Student: The target is a DUF4325 domain-containing protein from Nitrospinota, possibly just one domain of it: MKIKLAEVIGEQLASIDDGKKLFDLLMPVMKEKQNAVLDLSGVKTLLTPFLHGGIGPLFDFYDKGMIMARLSIANASAEQLKKINEYIDNTDRRDTQSTHREIMEDLFDEDDLNDLGM

The starting design is a 65-residue minibinder: SRLDRNFARTAEYLKKKGISDTEIESFLAFARLVLAQFDNEREQAKFYVENFFDTIADFRLVAAQ

Predicted complex (target, then binder):
């Protein structure tokens, strides 16, 4: 199934709600064990809230290996492809480095980090 | 609130990195618009913590346009 994001959703892919439209398209594909191709032709803006709404919730049901096996990216810039791949890699990552914890403790309250499971 | 504390810590962190008060204010305004999309404070805090550096990168991308 080929999904032309700019045509089906919009050229500015920046919101969680637009991401949910992508999630609604992807979930049936994953359930039917089919492949999806995300076509980024015409996409001008690609921000993290969109990926959080569209791809993030798939990790509630499928691991990184399954998502990457079923999801292909077409016509993306190198920067867009890197952003998508890094989002998937970081979202599924279970083992965060200790240096990230030190930076997080400088940025965030330790009680909040613990409460959030971090 | 939890977000107010996180934003205060963000401002101090960025100031230590040499970022101007004006750019810090612009980033926090951007972040508030992003986080306003969540229904509750826990989800806002979780997203902000988990995606902090990606949110900085998003801000820089938007600011460059």
């Amino acid at each position: 199934m080929k999904i032309k994001l700019a045509e089906v959703i919009g050229e500015q892919l920046a919101s969680i709600d637009d991401g949910k439209k992508l999630f609604d398209l992807l979930m049936p594909v994953m359930k039917e064990k089919q492949n999806a191709v995300l076509d980024l032709s015409g996409v001008k803006t690609l921000l993290t809230p969109f990926l959080h709404g569209g791809i993030g919730p798939l990790f509630d049901f499928y691991d990184k290996g399954m998502i990457m096996a079923r999801l292909s990216i077409a016509n993306a810039s190198a920067e867009q492809l890197k952003k998508i791949n890094e989002y998937i890699d970081n979202t599924d990552r279970r083992d965060t480095q200790s240096t990230h914890r030190e930076i997080m403790e400088d940025l965030f309250d330790e009680d909040d980090l613990n409460d959030l499971g971090m | 609130s939890r977000l107010d504390r996180n934003f205060a810590r963000t401002a101090e962190y960025l100031k230590k990195k040499g970022i101007s008060d004006t750019e810090i204010e612009s980033f926090l305004a951007f972040a508030r618009l992003v986080l306003a999309q969540f229904d509750n404070e826990r989800e806002q805090a979780k997203f902000y913590v988990e995606n902090f550096f990606d949110t900085i990168a998003d801000f820089r991308l938007v600011a460059a346009q």

Where does it sit?

Tutor: Across two patches. Binder helices 1 and 3 cover the target's L107, F108 and L116, beside its acidic D109, D112 and D115. Helix 3, the end of helix 2 and the loop between them meet the target's I16, L47, T48, P49 and H52. Every structure and binding effect here is a computational prediction, not a measurement.

Student: What does Y48F do to the binder?

Tutor: Predicted affinity decreases sharply. Y48 rests against the target's F108, and with phenylalanine no reliable pose emerges. Only a hydroxyl is removed, and the ring contact doesn't explain why that matters so much.

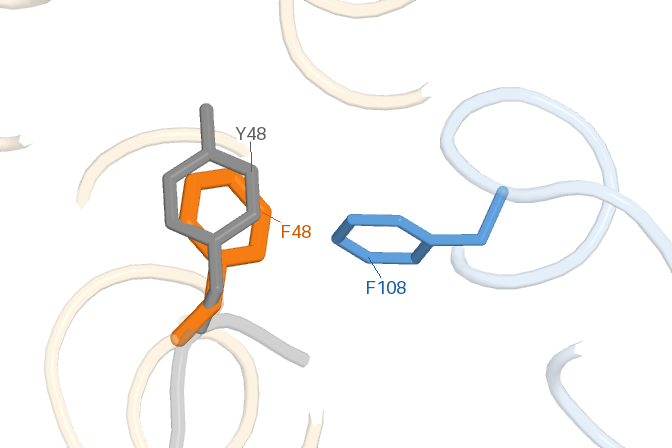
Y48F, overlaid on the parent's pose, beside target F108, with the old side chain gray, the new one orange and target residues blue. Throughout, dashed lines are the polar contacts of just the one model drawn; only those that persist from model to model count as bonds in the text.

Student: And F38N?

Tutor: It brings a large decrease in predicted affinity. F38, in the binder's loop, lies against the target's I16 and H52. The variant has no dependable pose, plausibly because a small polar amide cannot cover that surface as a ring does.

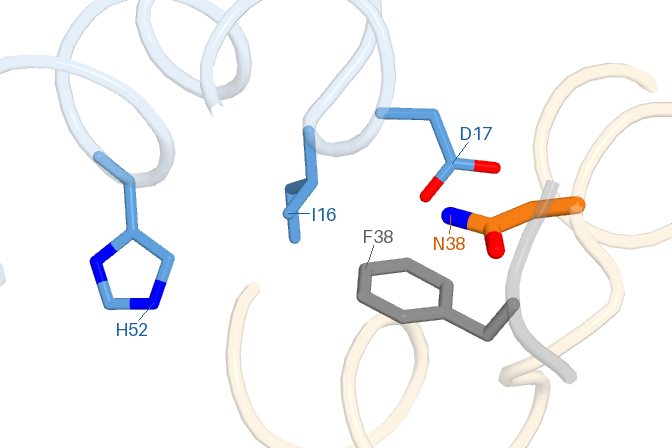
F38N with target I16, D17 and H52.

Student: What about V62L, late in helix 3?

Tutor: Predicted affinity increases, and this becomes the parent sequence. Both side chains touch the target's L47, but the longer leucine may fit that hydrophobic neighbor more snugly.

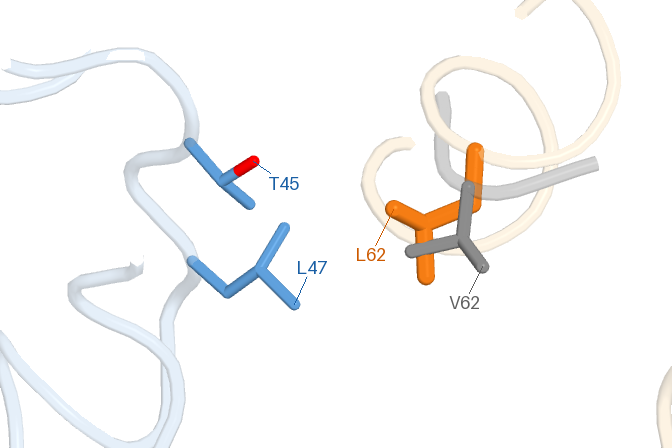
V62L with target T45 and L47.

Student: How does R42K compare?

Tutor: Predicted affinity is essentially unchanged, so R42 stays. Arginine hydrogen-bonds to the backbone of target D115, while lysine makes no lasting contact. That bond appears dispensable.

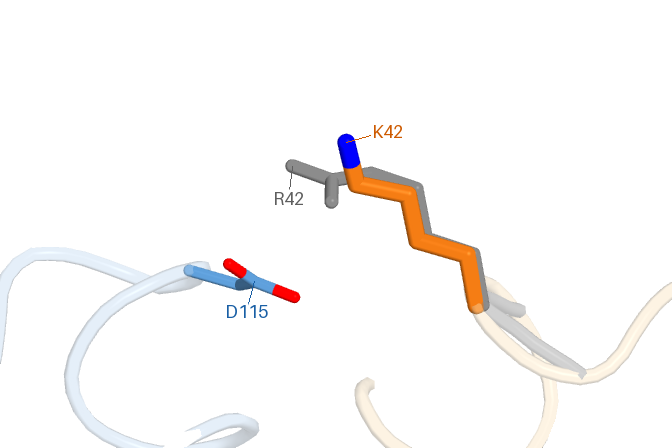
R42K with target D115.

Student: What happens with Q37E in helix 2?

Tutor: Predicted affinity decreases. Glutamate keeps glutamine's packing and backbone hydrogen bond with target I16, and also touches S15. But it places a negative charge near the target's D17, so repulsion is the likely cost.

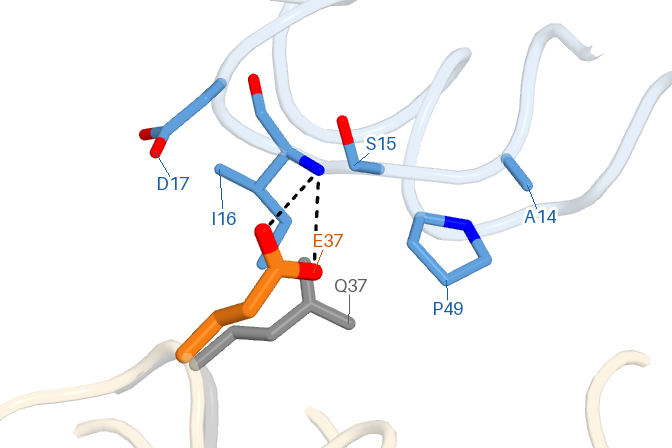
Q37E with target S15, I16 and D17.

Student: Suppose Y13A, N51Q and Q65R come together.

Tutor: Then predicted affinity decreases steeply. In the parent sequence, Y13 contacts target L107, N51 contacts T48, and Q65 grazes K44 and T45. The variant cannot be placed with confidence, and no single mutation can be blamed.

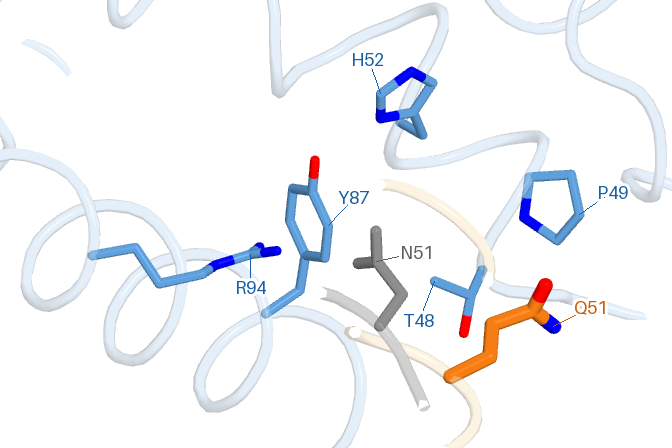
N51Q, overlaid on the parent's pose, with target T48, H52 and Y87.

Student: What does arginine do at position 38?

Tutor: With F38R, predicted affinity decreases greatly. The ring's packing on target I16 and H52 gives way to an uncertain pose. Arginine is long where asparagine is short, which suggests that size cannot substitute for a nonpolar ring.

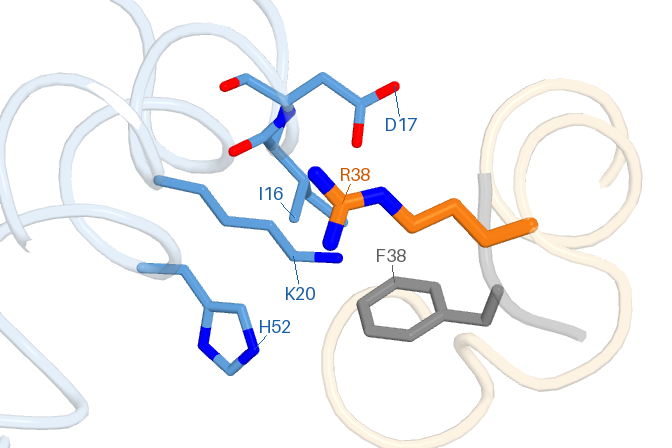
F38R, overlaid on the parent's pose, with target I16, D17, K20 and H52.

Student: And the charge reversal E50R?

Tutor: It leaves predicted affinity about level and isn't kept. E50 has no stable target contact, whereas arginine reaches L116 and hydrogen-bonds to the N90 backbone. Losses elsewhere, including binder F53 against target L107, may offset this.

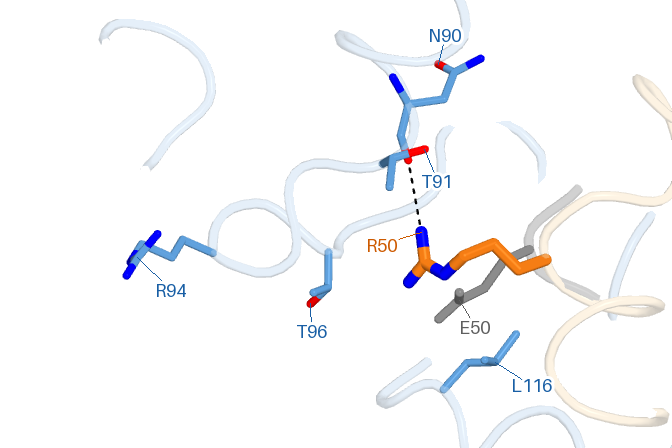
E50R with target N90, R94 and L116.

Student: What about N6L in helix 1?

Tutor: Predicted affinity increases, so L6 joins the parent sequence. Both residues lie against the target's F108, and leucine probably suits that aromatic surface better than a polar amide. Nearby contacts shift too, with binder R2 gaining target L116 and binder V49 losing it.

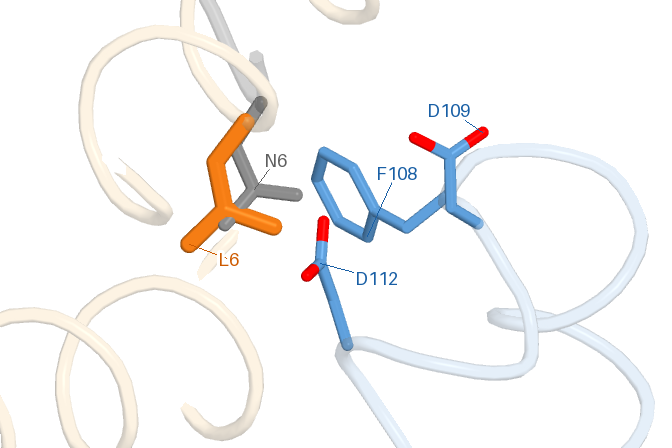
N6L with target F108, D109 and D112.

Student: How does F38N fare alongside A45Y and E50H?

Tutor: There is a large decrease in predicted affinity, with no trustworthy pose. Beforehand, F38 touches target I16 and H52, A45 touches L116, and E50 now reaches R94 and M118. F38N is very damaging alone, so this says little about the other two.

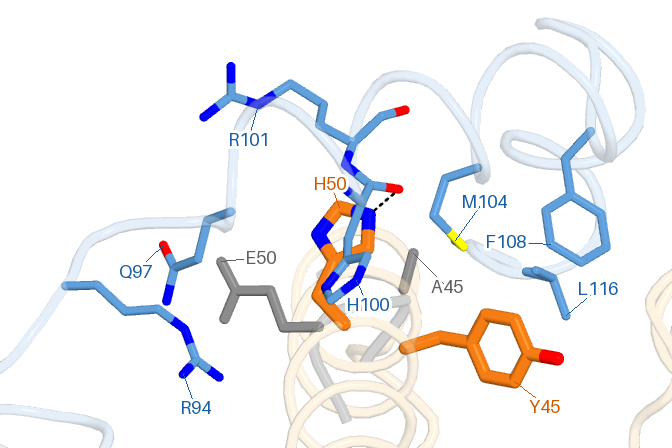
E50H and A45Y with target R94, H100 and L116.

Student: What of T22E, N51H and L61Q together?

Tutor: Predicted affinity increases, and all three enter the parent sequence. N51 touches only target T48, while histidine's ring also reaches Y87, N90 and T91. L61 merely brushes L46 and L47, whereas glutamine hydrogen-bonds to the L46 backbone. Position 22 has no persistent target contact either way. The new contacts could help, but the gain belongs to the set.

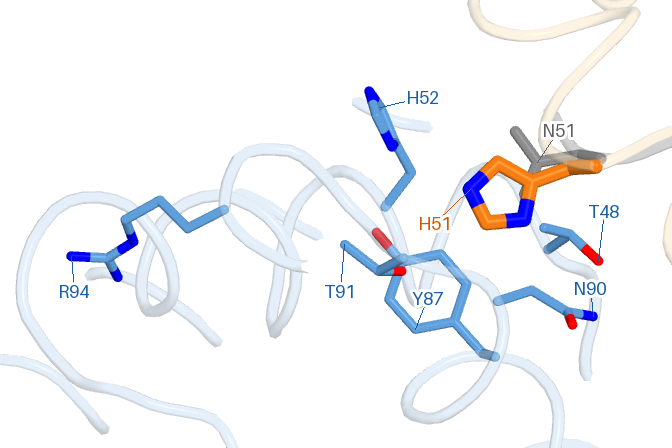
N51H with target T48, Y87, N90 and T91.

Student: What does R2M change?

Tutor: Predicted affinity hardly moves, and R2 remains. Methionine keeps the packing on target D112 and L116 but loses the salt bridge to D115, which seems to add little.

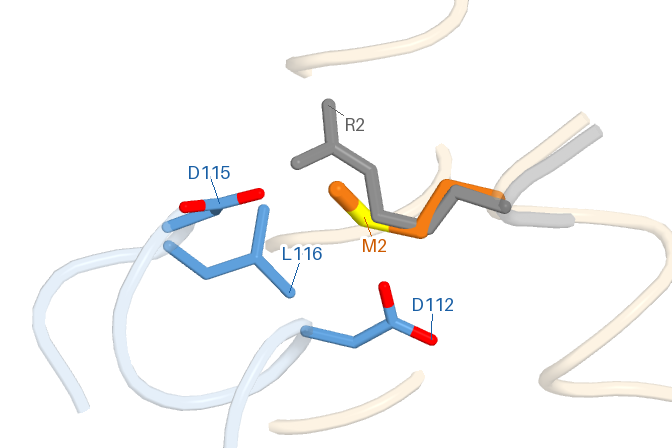
R2M with target D112, D115 and L116.

Student: And methionine at position 6?

Tutor: L6M gives much the same predicted affinity, so leucine stays. Both cover target F108, consistent with a preference for nonpolar character over one exact shape.

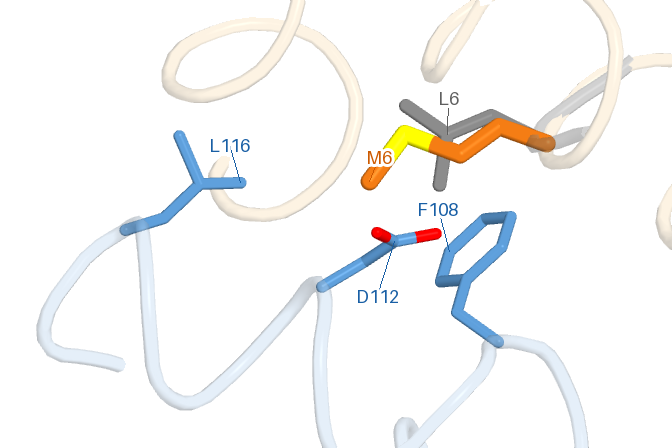
L6M with target F108, D112 and L116.

Student: How about Y13Q?

Tutor: Predicted affinity holds steady, and the mutation isn't adopted. Glutamine retains tyrosine's contact with target L107 and adds D106, so a ring appears unnecessary here.

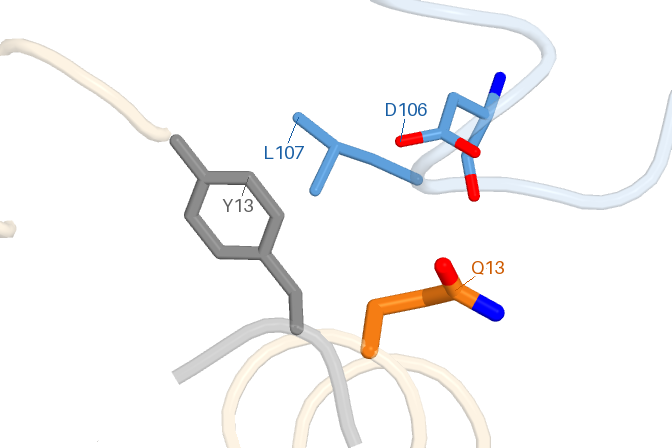
Y13Q with target D106 and L107.

Student: What if Q37N, F38Y and R42N are combined?

Tutor: Predicted affinity decreases strongly. N37 keeps the contacts with target I16. Y38 still lies against I16 and H52, adding a hydrogen bond to H52. N42 loses the bond to the D115 backbone and most contact with L116, and binder H51 slips away from target N90 and T91. These losses don't clearly account for so large a drop, and the mutations can't be separated.

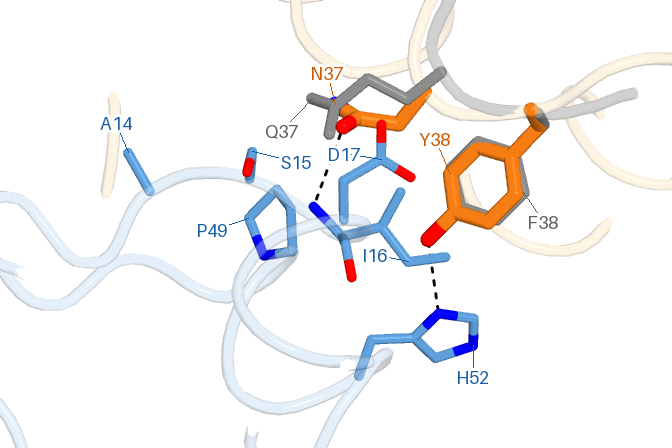
Q37N and F38Y with target I16, D17 and H52.

Student: And Q37N with R9M and F52Y?

Tutor: That variant decreases predicted affinity. N37 again preserves the target I16 contacts. M9 stays on F108 but lacks arginine's salt bridge to D109, and position 52 moves from L107 and F108 to M104 and L107. Any of the three could contribute.

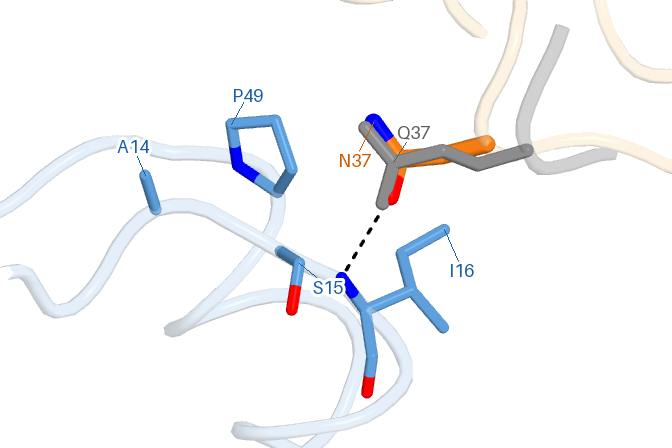
Q37N with target S15, I16 and P49.

Student: What about R2M, A45S and H51N?

Tutor: Predicted affinity is roughly unchanged, and the parent sequence stands. M2 loses the salt bridge to target D115, and serine touches L116 as alanine does. N51 keeps T48 but gives up Y87, N90 and T91, which cautions against crediting histidine alone for the earlier gain.

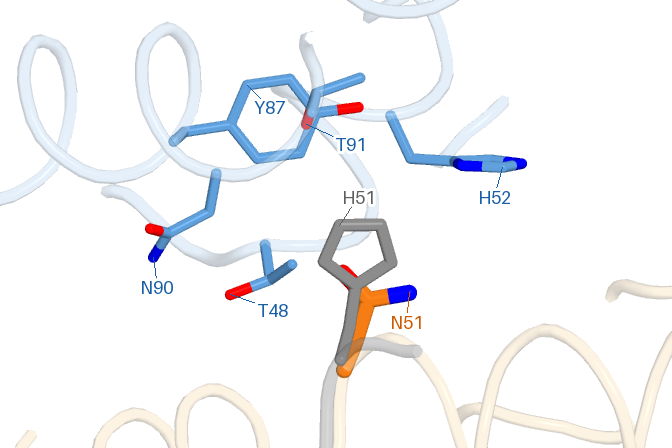
H51N with target T48, Y87, N90 and T91.

Student: What does D54G do?

Tutor: It makes no clear difference to predicted affinity and isn't kept. Aspartate contacts target T48 and hydrogen-bonds to N90, but sits near the like-charged E86. Glycine only skims T48, so the lost bond and relieved repulsion may cancel.

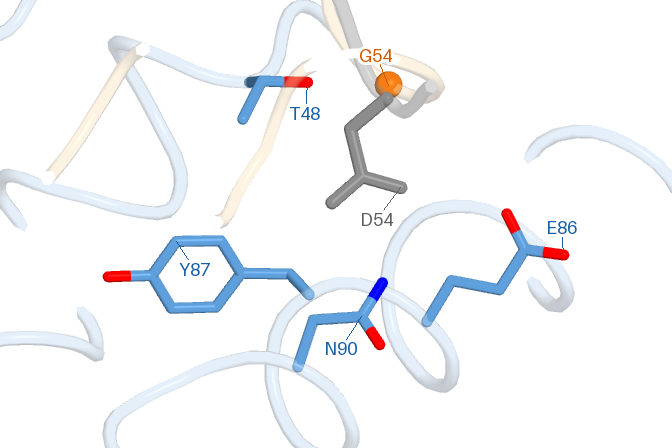
D54G with target T48, E86 and N90.

Student: Which design comes out best overall?

Tutor: The one carrying N6L, T22E, N51H, L61Q and V62L. Its modelled interface is confident, and predicted affinity increases greatly over the start. Its sequence is: SRLDRLFARTAEYLKKKGISDEEIESFLAFARLVLAQFDNEREQAKFYVEHFFDTIADFRQLAAQ

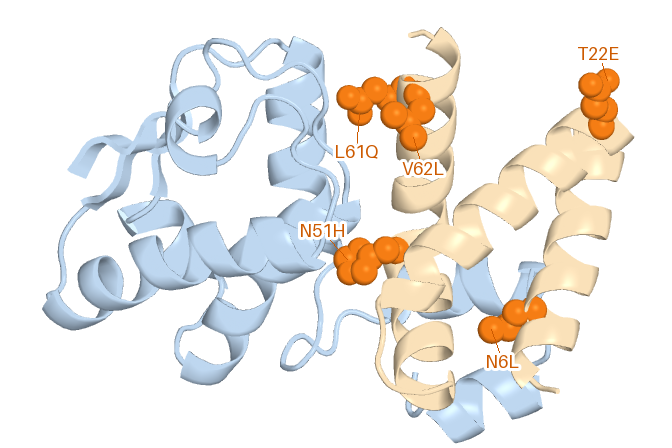
The final complex, with the target pale blue, the binder pale orange and side chains that differ from the start as orange spheres.

Student: So what does this target want from a binder?

Tutor: The predictions favor nonpolar coverage of both patches. Around target L107 and F108, that means leucine or methionine at binder position 6, together with Y48, V49 and F52. On the other patch, it means F38 against target I16 and H52, and leucine at 62 against L47.

Polar binder residues complete the modelled interface. A neutral Q37 bonds to the target's I16 backbone, Q61 to the L46 backbone, and D58 to T48 and K83, though D58 is never varied. Binder positions 2, 13, 42, 50 and 54 each tolerate a substitution, so their contacts seem negotiable.

The predictions argue against asparagine or arginine at 38, removing the Y48 hydroxyl, and placing an acid at 37 beside the target's D17.